# Variants of a nanobody against Arabidopsis SPH13

The target is S-protein homolog 13 (SPH13) from Arabidopsis thaliana.

Target sequence: GRLELKNEISGVASVRKAKLAVRCWSNEDDLGWNMLKPKQSRIWKFTTMNMWPFQKTEFRCQFRSGFGTTNEDVVTVFSVKDGFRKQCGVGGDECFWVAKRDGFYLRRIVKDGGGDSRKKYVDVLKSKWVWKW

Starting nanobody, numbered sequentially along the chain: QVQLQESGGGLVQAGGSLRLSCAASGFTFDEGMMGWYRQAPGKEREFVAAISTNDHTYYADSVKGRFTISRDNAKNTVYLQMNSLKPEDTAVYYCATIAFDFEDWEYKFRHWGQGTQVTVSS

In silico complex, binder last:
């Protein structure tokens, strides 16, 4: 599986306000807090186990931006469960998330775009940034 | 250079109302979050309310339902409407900008004004 988080926060007066803090973990690994600069991506590649009765890999993250956090403090950003995988697109093995100035988005490939190097994306708002003290 | 100026404090009887204002310069509301905290003598400062650039609002449990935070982007001003005031609301109220600290990995007040005194008599 593959998880990509991209920081596309822009249109701010300060580089500090365009930074994104992210902390992600799985059932076995806590990746700790990391800072994404504007336009920077983090990519995690991992092996998923899809054998009953073993638990499939699930990644959860916390986000902190110059504009707040996600509505739910802990967001599932990858899961091998069928309901979740369909959200990430065809195959469900890769998930792509984008932080923007106004919120946190799931990026999906639009299949009616011709299937060449000019692939089109649809960004689906998952959470506006909100304040949680 | 960010400057914040609180106003609207004063003496009021319990059950009364006040409206605090915070005028900002060198900072536009679209550039970040703002909020209010208060501090009574000998006590630690207490979060009161915050408003995001997307108009989401948050309140301390002690003020929820009585206080309302709002903003006016054209005037670059944040307001705190305080209703049903109690003597325990007596404090200096500070308007502040709020930013994430990448060294401590937590939100902190970053810029704040001189404060405005709110005194609620019984």
């Amino acid at each position: 599986g593959r998880l990509e988080l991209k920081n596309e926060i822009s249109g701010v007066a300060s580089v500090r306000k365009a930074k994104l803090a992210v902390r992600c973990w799985s059932n076995e690994d806590d990746l700790g807090w990391n800072m994404l600069k504007p336009k920077q991506s983090r990519i995690w590649k991992f092996t998923t186990m899809n054998m009953w009765p073993f638990q499939k890999t699930e990644f959860r993250c916390q986000f902190r931006s110059g504009f707040g956090t996600t509505n739910e403090d802990v967001v599932t950003v990858f899961s091998v469960k069928d309901g979740f995988r369909k959200q990430c697109g065809v195959g469900g093995d890769e998930c792509f998330w984008v932080a923007k100035r106004d919120g946190f988005y799931l990026r999906r490939i639009v299949k009616d775009g011709g299937g060449d190097s000019r692939k089109k994306y649809v960004d689906v708002l998952k959470s506006k940034w909100v304040w949680k003290w | 250079q960010v400057q914040l100026q609180e106003s609207g404090g004063g003496l009021v009887q319990a059950g009364g109302s006040l409206r605090l204002s915070c005028a900002a310069s060198g900072f536009t509301f679209d550039e970040g979050m703002m909020g209010w905290y208060r501090q009574a003598p000998g006590k630690e400062r207490e979060f009161v309310a915050a408003i995001s650039t997307n108009d989401h609002t948050y309140y301390a449990d002690s003020v929820k339902g009585r206080f309302t935070i709002s903003r006016d982007n054209a005037k670059n001003t944040v307001y705190l409407q305080m209703n049903s005031l109690k003597p325990e609301d007596t404090a200096v109220y500070y308007c502040a900008t709020i930013a994430f600290d990448f060294e401590d990995w937590e939100y902190k007040f970053r810029h704040w004004g001189q404060g405005t005194q709110v005194t609620v008599s019984s």

All structures and outcomes described here are computed predictions, and none has been verified by measurement.

## 1. Met33 to Phe

As I read the prediction, Met33 to Phe is a non-event for binding. Met33, in the binder's CDR1 loop, rests against target Trp131. Phenylalanine keeps the position hydrophobic but is bulkier and more rigid. The variant cannot be placed reliably on the target, so its contacts cannot explain the tie. The starting design remains the best so far.

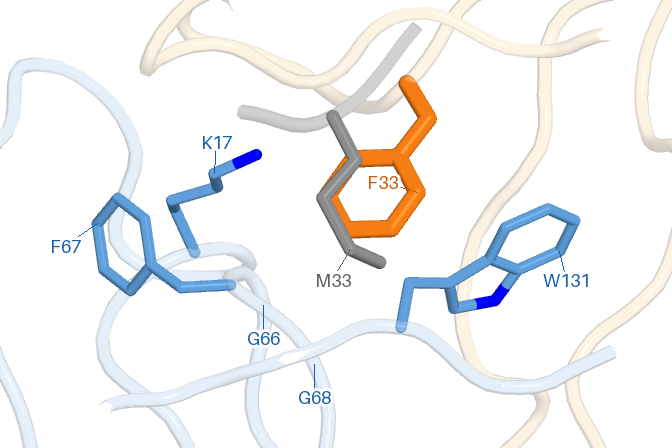
Met33 to Phe beside target Lys17, Phe67 and Trp131, with the old side chain gray, the new one orange and target residues blue. These views use one predicted model apiece and draw its polar contacts as dashes; the text goes by what most predictions agree on, which may be fewer bonds.

## 2. Tyr107 to Ile

For the Tyr107 to Ile variant, the predicted verdict is an impaired binder. Tyr107, in CDR3, lies against target Arg64, Gly68, Trp131 and Trp133 and hydrogen bonds to the backbone of Ser65 and Gly68. Isoleucine offers neither a broad ring nor a hydroxyl, which probably accounts for the loss, although the variant's own pose is uncertain. Tyr107 stays.

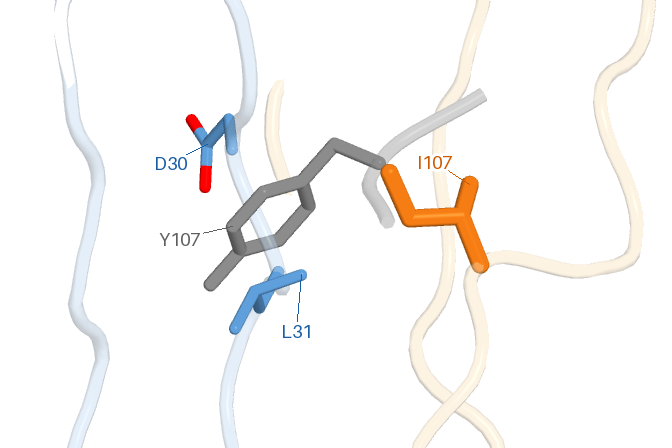
Tyr107 to Ile, with the old binder laid onto the new pose and target Asp30 and Leu31 drawn.

## 3. Met33 to Leu

Met33 to Leu is likely a wash for predicted binding. Leucine touches target Trp131, as methionine does, but the pose shifts. Binder Asp30 gains a salt bridge to target Arg101, while binder Arg110 approaches the like charge of target Lys17. Binder Phe47 and Tyr107 lose contact with target Trp133 and Trp131, respectively. These changes may cancel, and the mutation is not kept.

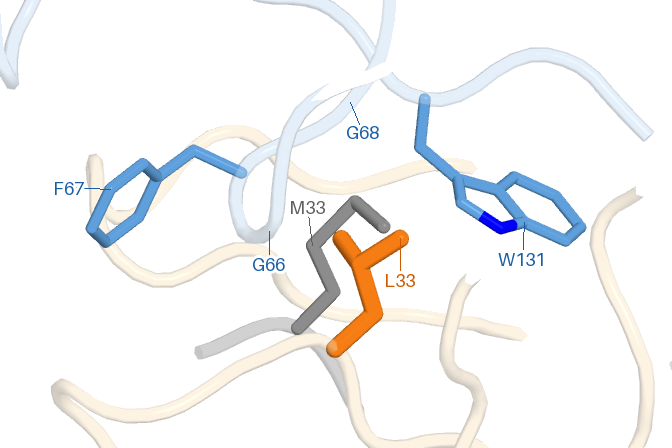
Met33 to Leu beside target Gly66, Phe67, Gly68 and Trp131.

## 4. Met33 to Ile

If the binder acquires Met33 to Ile, the complex is expected to be more stable. Isoleucine keeps the contact with target Trp131 and adds one with Phe67. Elsewhere, binder Glu31 gains a hydrogen bond to the backbone of target Ala13, and binder Asn54 and Tyr58 meet target Lys128 and Trp133, respectively.

Since leucine has the same size and brings no gain, shape seems to matter: a side chain that branches near the backbone may fit these two aromatic residues better. This variant becomes the best design so far.

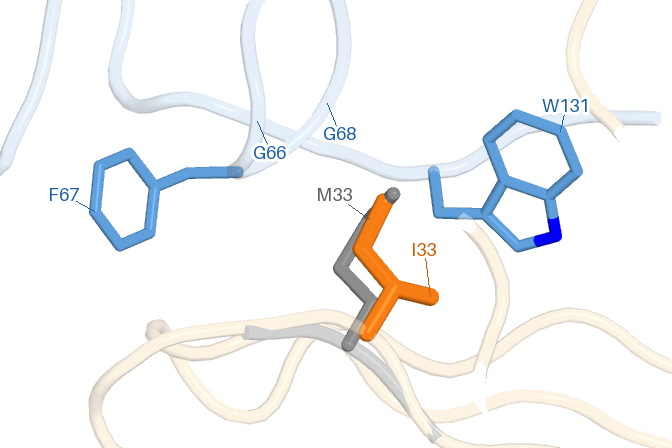
Met33 to Ile beside target Gly66, Phe67, Gly68 and Trp131.

## 5. Asn54 to Tyr

As far as predicted binding goes, Asn54 to Tyr is neutral. In CDR2, Asn54 touches target Lys128 and hydrogen bonds to the backbone of Trp129. Tyrosine instead lies against target Arg101 and Asp102 and bonds to the backbone of Arg101. Among other adjustments, binder His56 leaves target Val130. One set of contacts apparently replaces another of similar worth, and Asn54 stays.

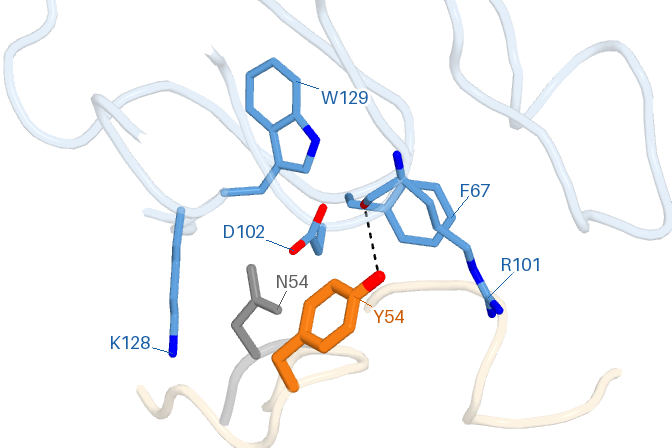
Asn54 to Tyr with target Arg101, Asp102, Lys128 and Trp129.

## 6. Arg110 to Glu

The Arg110 to Glu variant is predicted to bind about as well as the best design so far. Arg110, in CDR3, holds a positive charge close to target Arg16, whereas glutamate forms salt bridges with both Arg16 and Lys17. A few contacts appear elsewhere, but binder Ala50 loses target Trp131, and binder Asn54 loses both Lys128 and Trp129. These losses may offset the better charge pairing. Arg110 is retained.

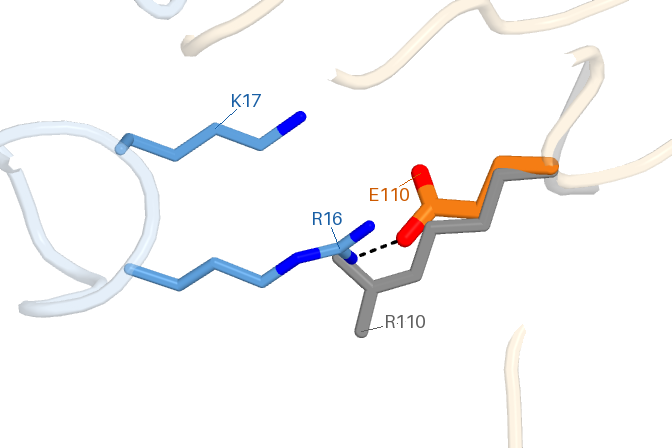
Arg110 to Glu with target Arg16 and Lys17.

## 7. Gly32 to His

The way I see it, Gly32 to His is a large gain for predicted binding. Neither residue at this CDR1 position makes much contact: glycine grazes target Gly66 and Phe67, and histidine only brushes Lys17. The neighboring binder residue, Glu31, however, gains contacts with target Val12 and Phe67 and a hydrogen bond from its own backbone to Lys17. Binder Asn54 loses target Lys128.

Replacing a flexible glycine may steady the loop in a shape that presents Glu31 well, making the benefit indirect. His32 is carried forward with Ile33.

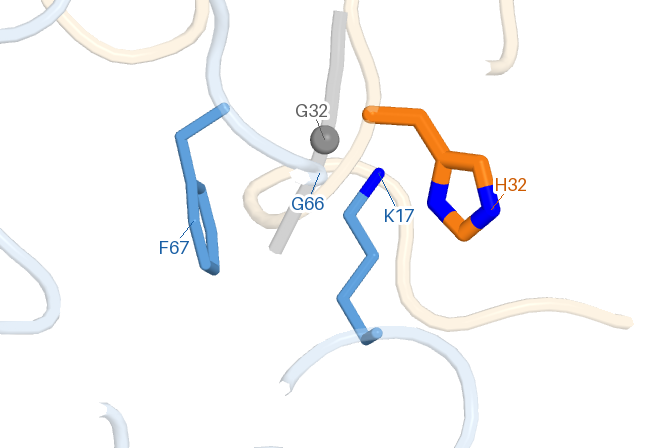
Gly32 to His with target Lys17, Gly66 and Phe67.

## 8. Ala99 to Asn

For Ala99 to Asn, the computed verdict is an equivalent binder. Neither side chain at this CDR3 position keeps a lasting contact with the target, so the added amide seems to have no partner there. Binder Thr28 picks up target Ala13, while binder Tyr58 loses its packing against target Trp131. The mutation is not kept.

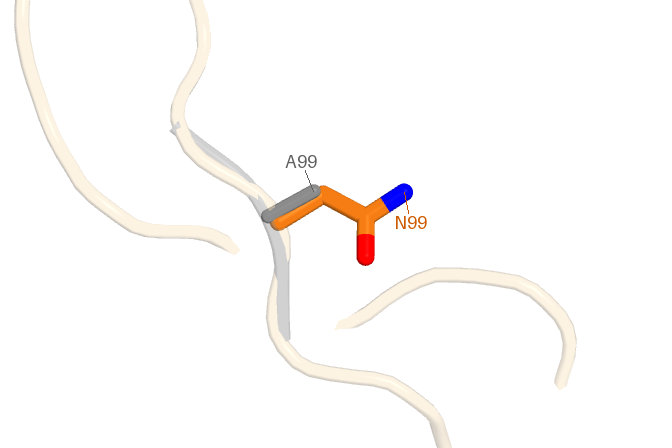
Ala99 to Asn, with no target residue near enough to draw.

## 9. Phe102 to Tyr

Phe102 to Tyr is predicted to be a severe setback. Phe102, in CDR3, sits on a largely nonpolar patch formed by target Lys19, Leu20, Ala21 and Met35. Tyrosine adds only a hydroxyl, but that group may lack room, or shed water without finding a hydrogen bond in return. The variant has no dependable pose in which to check either idea. Phe102 stays.

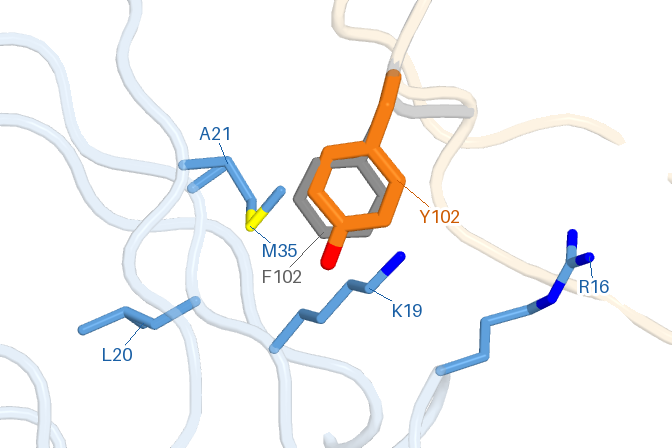
Phe102 to Tyr with target Arg16, Lys19, Leu20, Ala21 and Met35.

## 10. Ile33 to His

Assuming the binder acquires Ile33 to His, the complex is expected to be far less stable. Ile33 lies against target Phe67 and Trp131, while with histidine the binder's placement becomes uncertain. A polar ring is plausibly a poor substitute at this hydrophobic contact, given that no nonpolar residue tried here causes such a drop. Ile33 is retained.

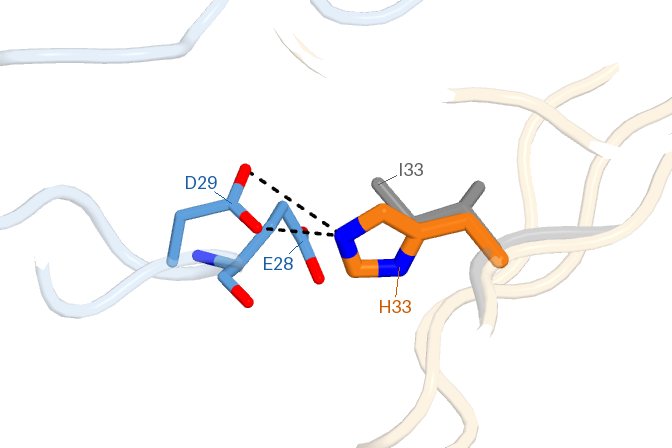
Ile33 to His, with the old binder laid onto the new pose and target Glu28 and Asp29 drawn.

## 11. Arg110 to Ser

Where modelled binding is concerned, Arg110 to Ser is detrimental. Serine removes the like charge near target Arg16 but makes no stable contact of its own, and binder Glu31 stops packing against target Arg101. Removing an apparent repulsion seems insufficient, and the contacts do not clearly explain the decline. The best design so far is unchanged.

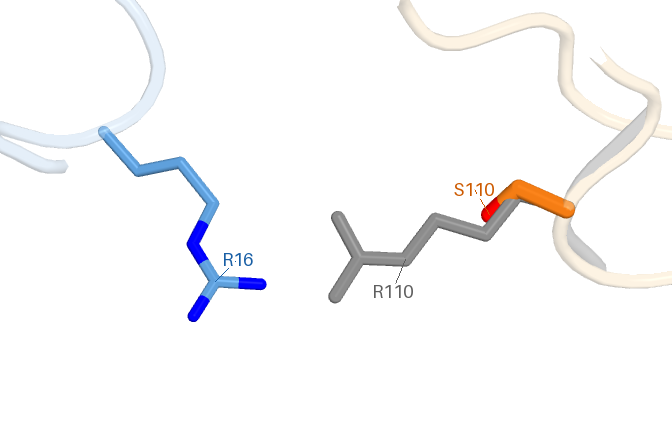
Arg110 to Ser with target Arg16.

## 12. Arg110 to Asp

The Arg110 to Asp variant is expected to bind about as well as the best design so far. Unlike the longer glutamate, aspartate finds no steady partner on the target. Binder Asp30 gains a salt bridge to target Arg101 and binder Ser52 meets target Val130, while binder Glu31 loses packing against target Ala13 and Arg101. Either charge thus fares alike at position 110, suggesting that pairing with target Arg16 does not decide the outcome here. Arg110 stays.

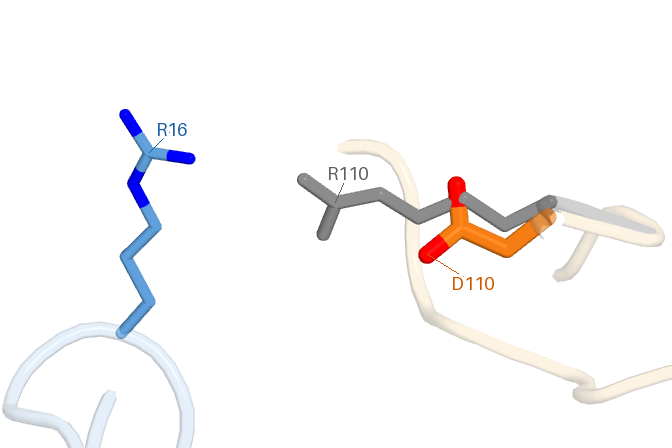
Arg110 to Asp with target Arg16.

## 13. Ala99 to Glu

In my reading, Ala99 to Glu is a gain for predicted binding. Alanine makes no lasting contact, whereas glutamate just reaches target Arg16. Binder Thr28 also meets target Ala13, but it does so in the neutral asparagine variant too. A longer, negative side chain may benefit from attraction to Arg16, though so faint a contact leaves this tentative. Glu99 is carried forward.

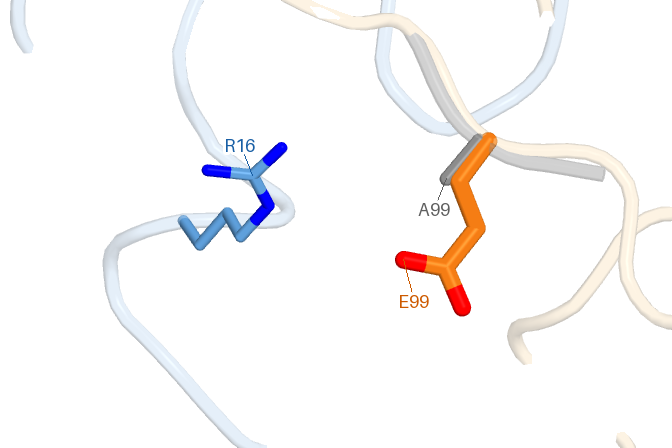
Ala99 to Glu with target Arg16.

## 14. Glu31 to Trp

For Glu31 to Trp, the predicted verdict is a greatly impaired binder. In CDR1, Glu31 touches target Val12, Ala13, Phe67 and Arg101. It also forms a salt bridge with Arg101, hydrogen bonds to the backbone of Ala13, and bonds through its own backbone to Lys17. Tryptophan cannot make the salt bridge and may be too large for the site, although no reliable pose emerges to show this. Glu31 stays.

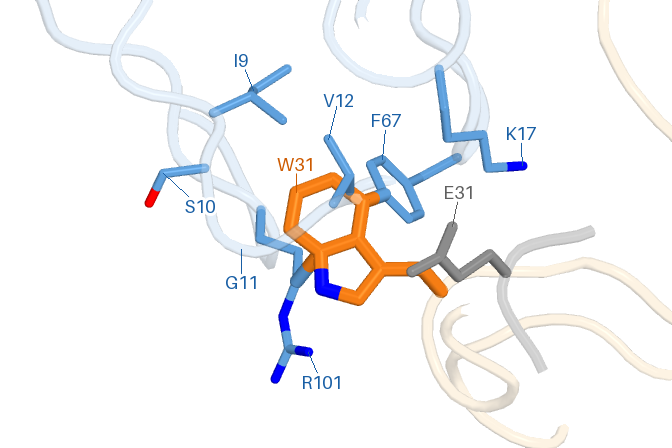
Glu31 to Trp with target Val12, Lys17, Phe67 and Arg101.

## What SPH13 wants from a binder

The best design overall carries Gly32 to His, Met33 to Ile and Ala99 to Glu. It is predicted to bind far better than the start, and its interface is modelled with confidence.

Final sequence: QVQLQESGGGLVQAGGSLRLSCAASGFTFDEHIMGWYRQAPGKEREFVAAISTNDHTYYADSVKGRFTISRDNAKNTVYLQMNSLKPEDTAVYYCATIEFDFEDWEYKFRHWGQGTQVTVSS

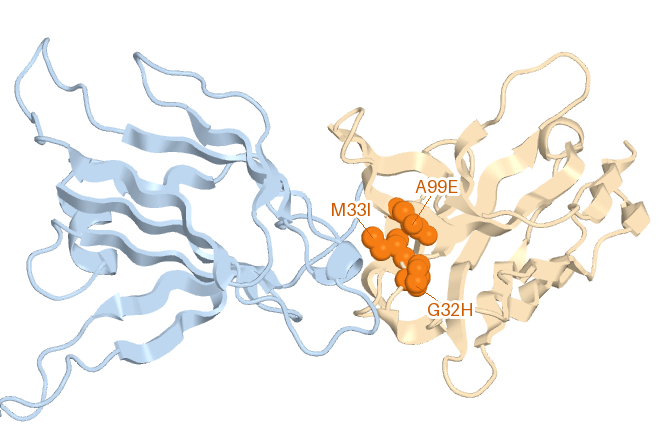
The whole final complex, with the target pale blue, the binder pale orange and the side chains that differ from the start as orange spheres.

In CDR1, the predictions favor glutamate at 31, paired with target Arg101, histidine over glycine at 32, and the branched, nonpolar isoleucine at 33, against target Phe67 and Trp131. In CDR3, they favor phenylalanine at 102 on the patch around target Ala21 and Met35, tyrosine at 107 for packing and hydrogen bonds to the target backbone, and glutamate at 99 near target Arg16.

Binder Phe47, Ala50, Tyr58 and Ile98 also surround target Trp131, and binder Phe100 and Trp105 join the contact at target Ala21, but alternatives at these positions remain untested.

The predictions disfavor tryptophan at 31, histidine at 33, an added hydroxyl at 102, isoleucine at 107 and serine at 110. They show no net reward for reversing the charge at 110, even when salt bridges form, so a new contact is best weighed against what the rest of the interface gives up.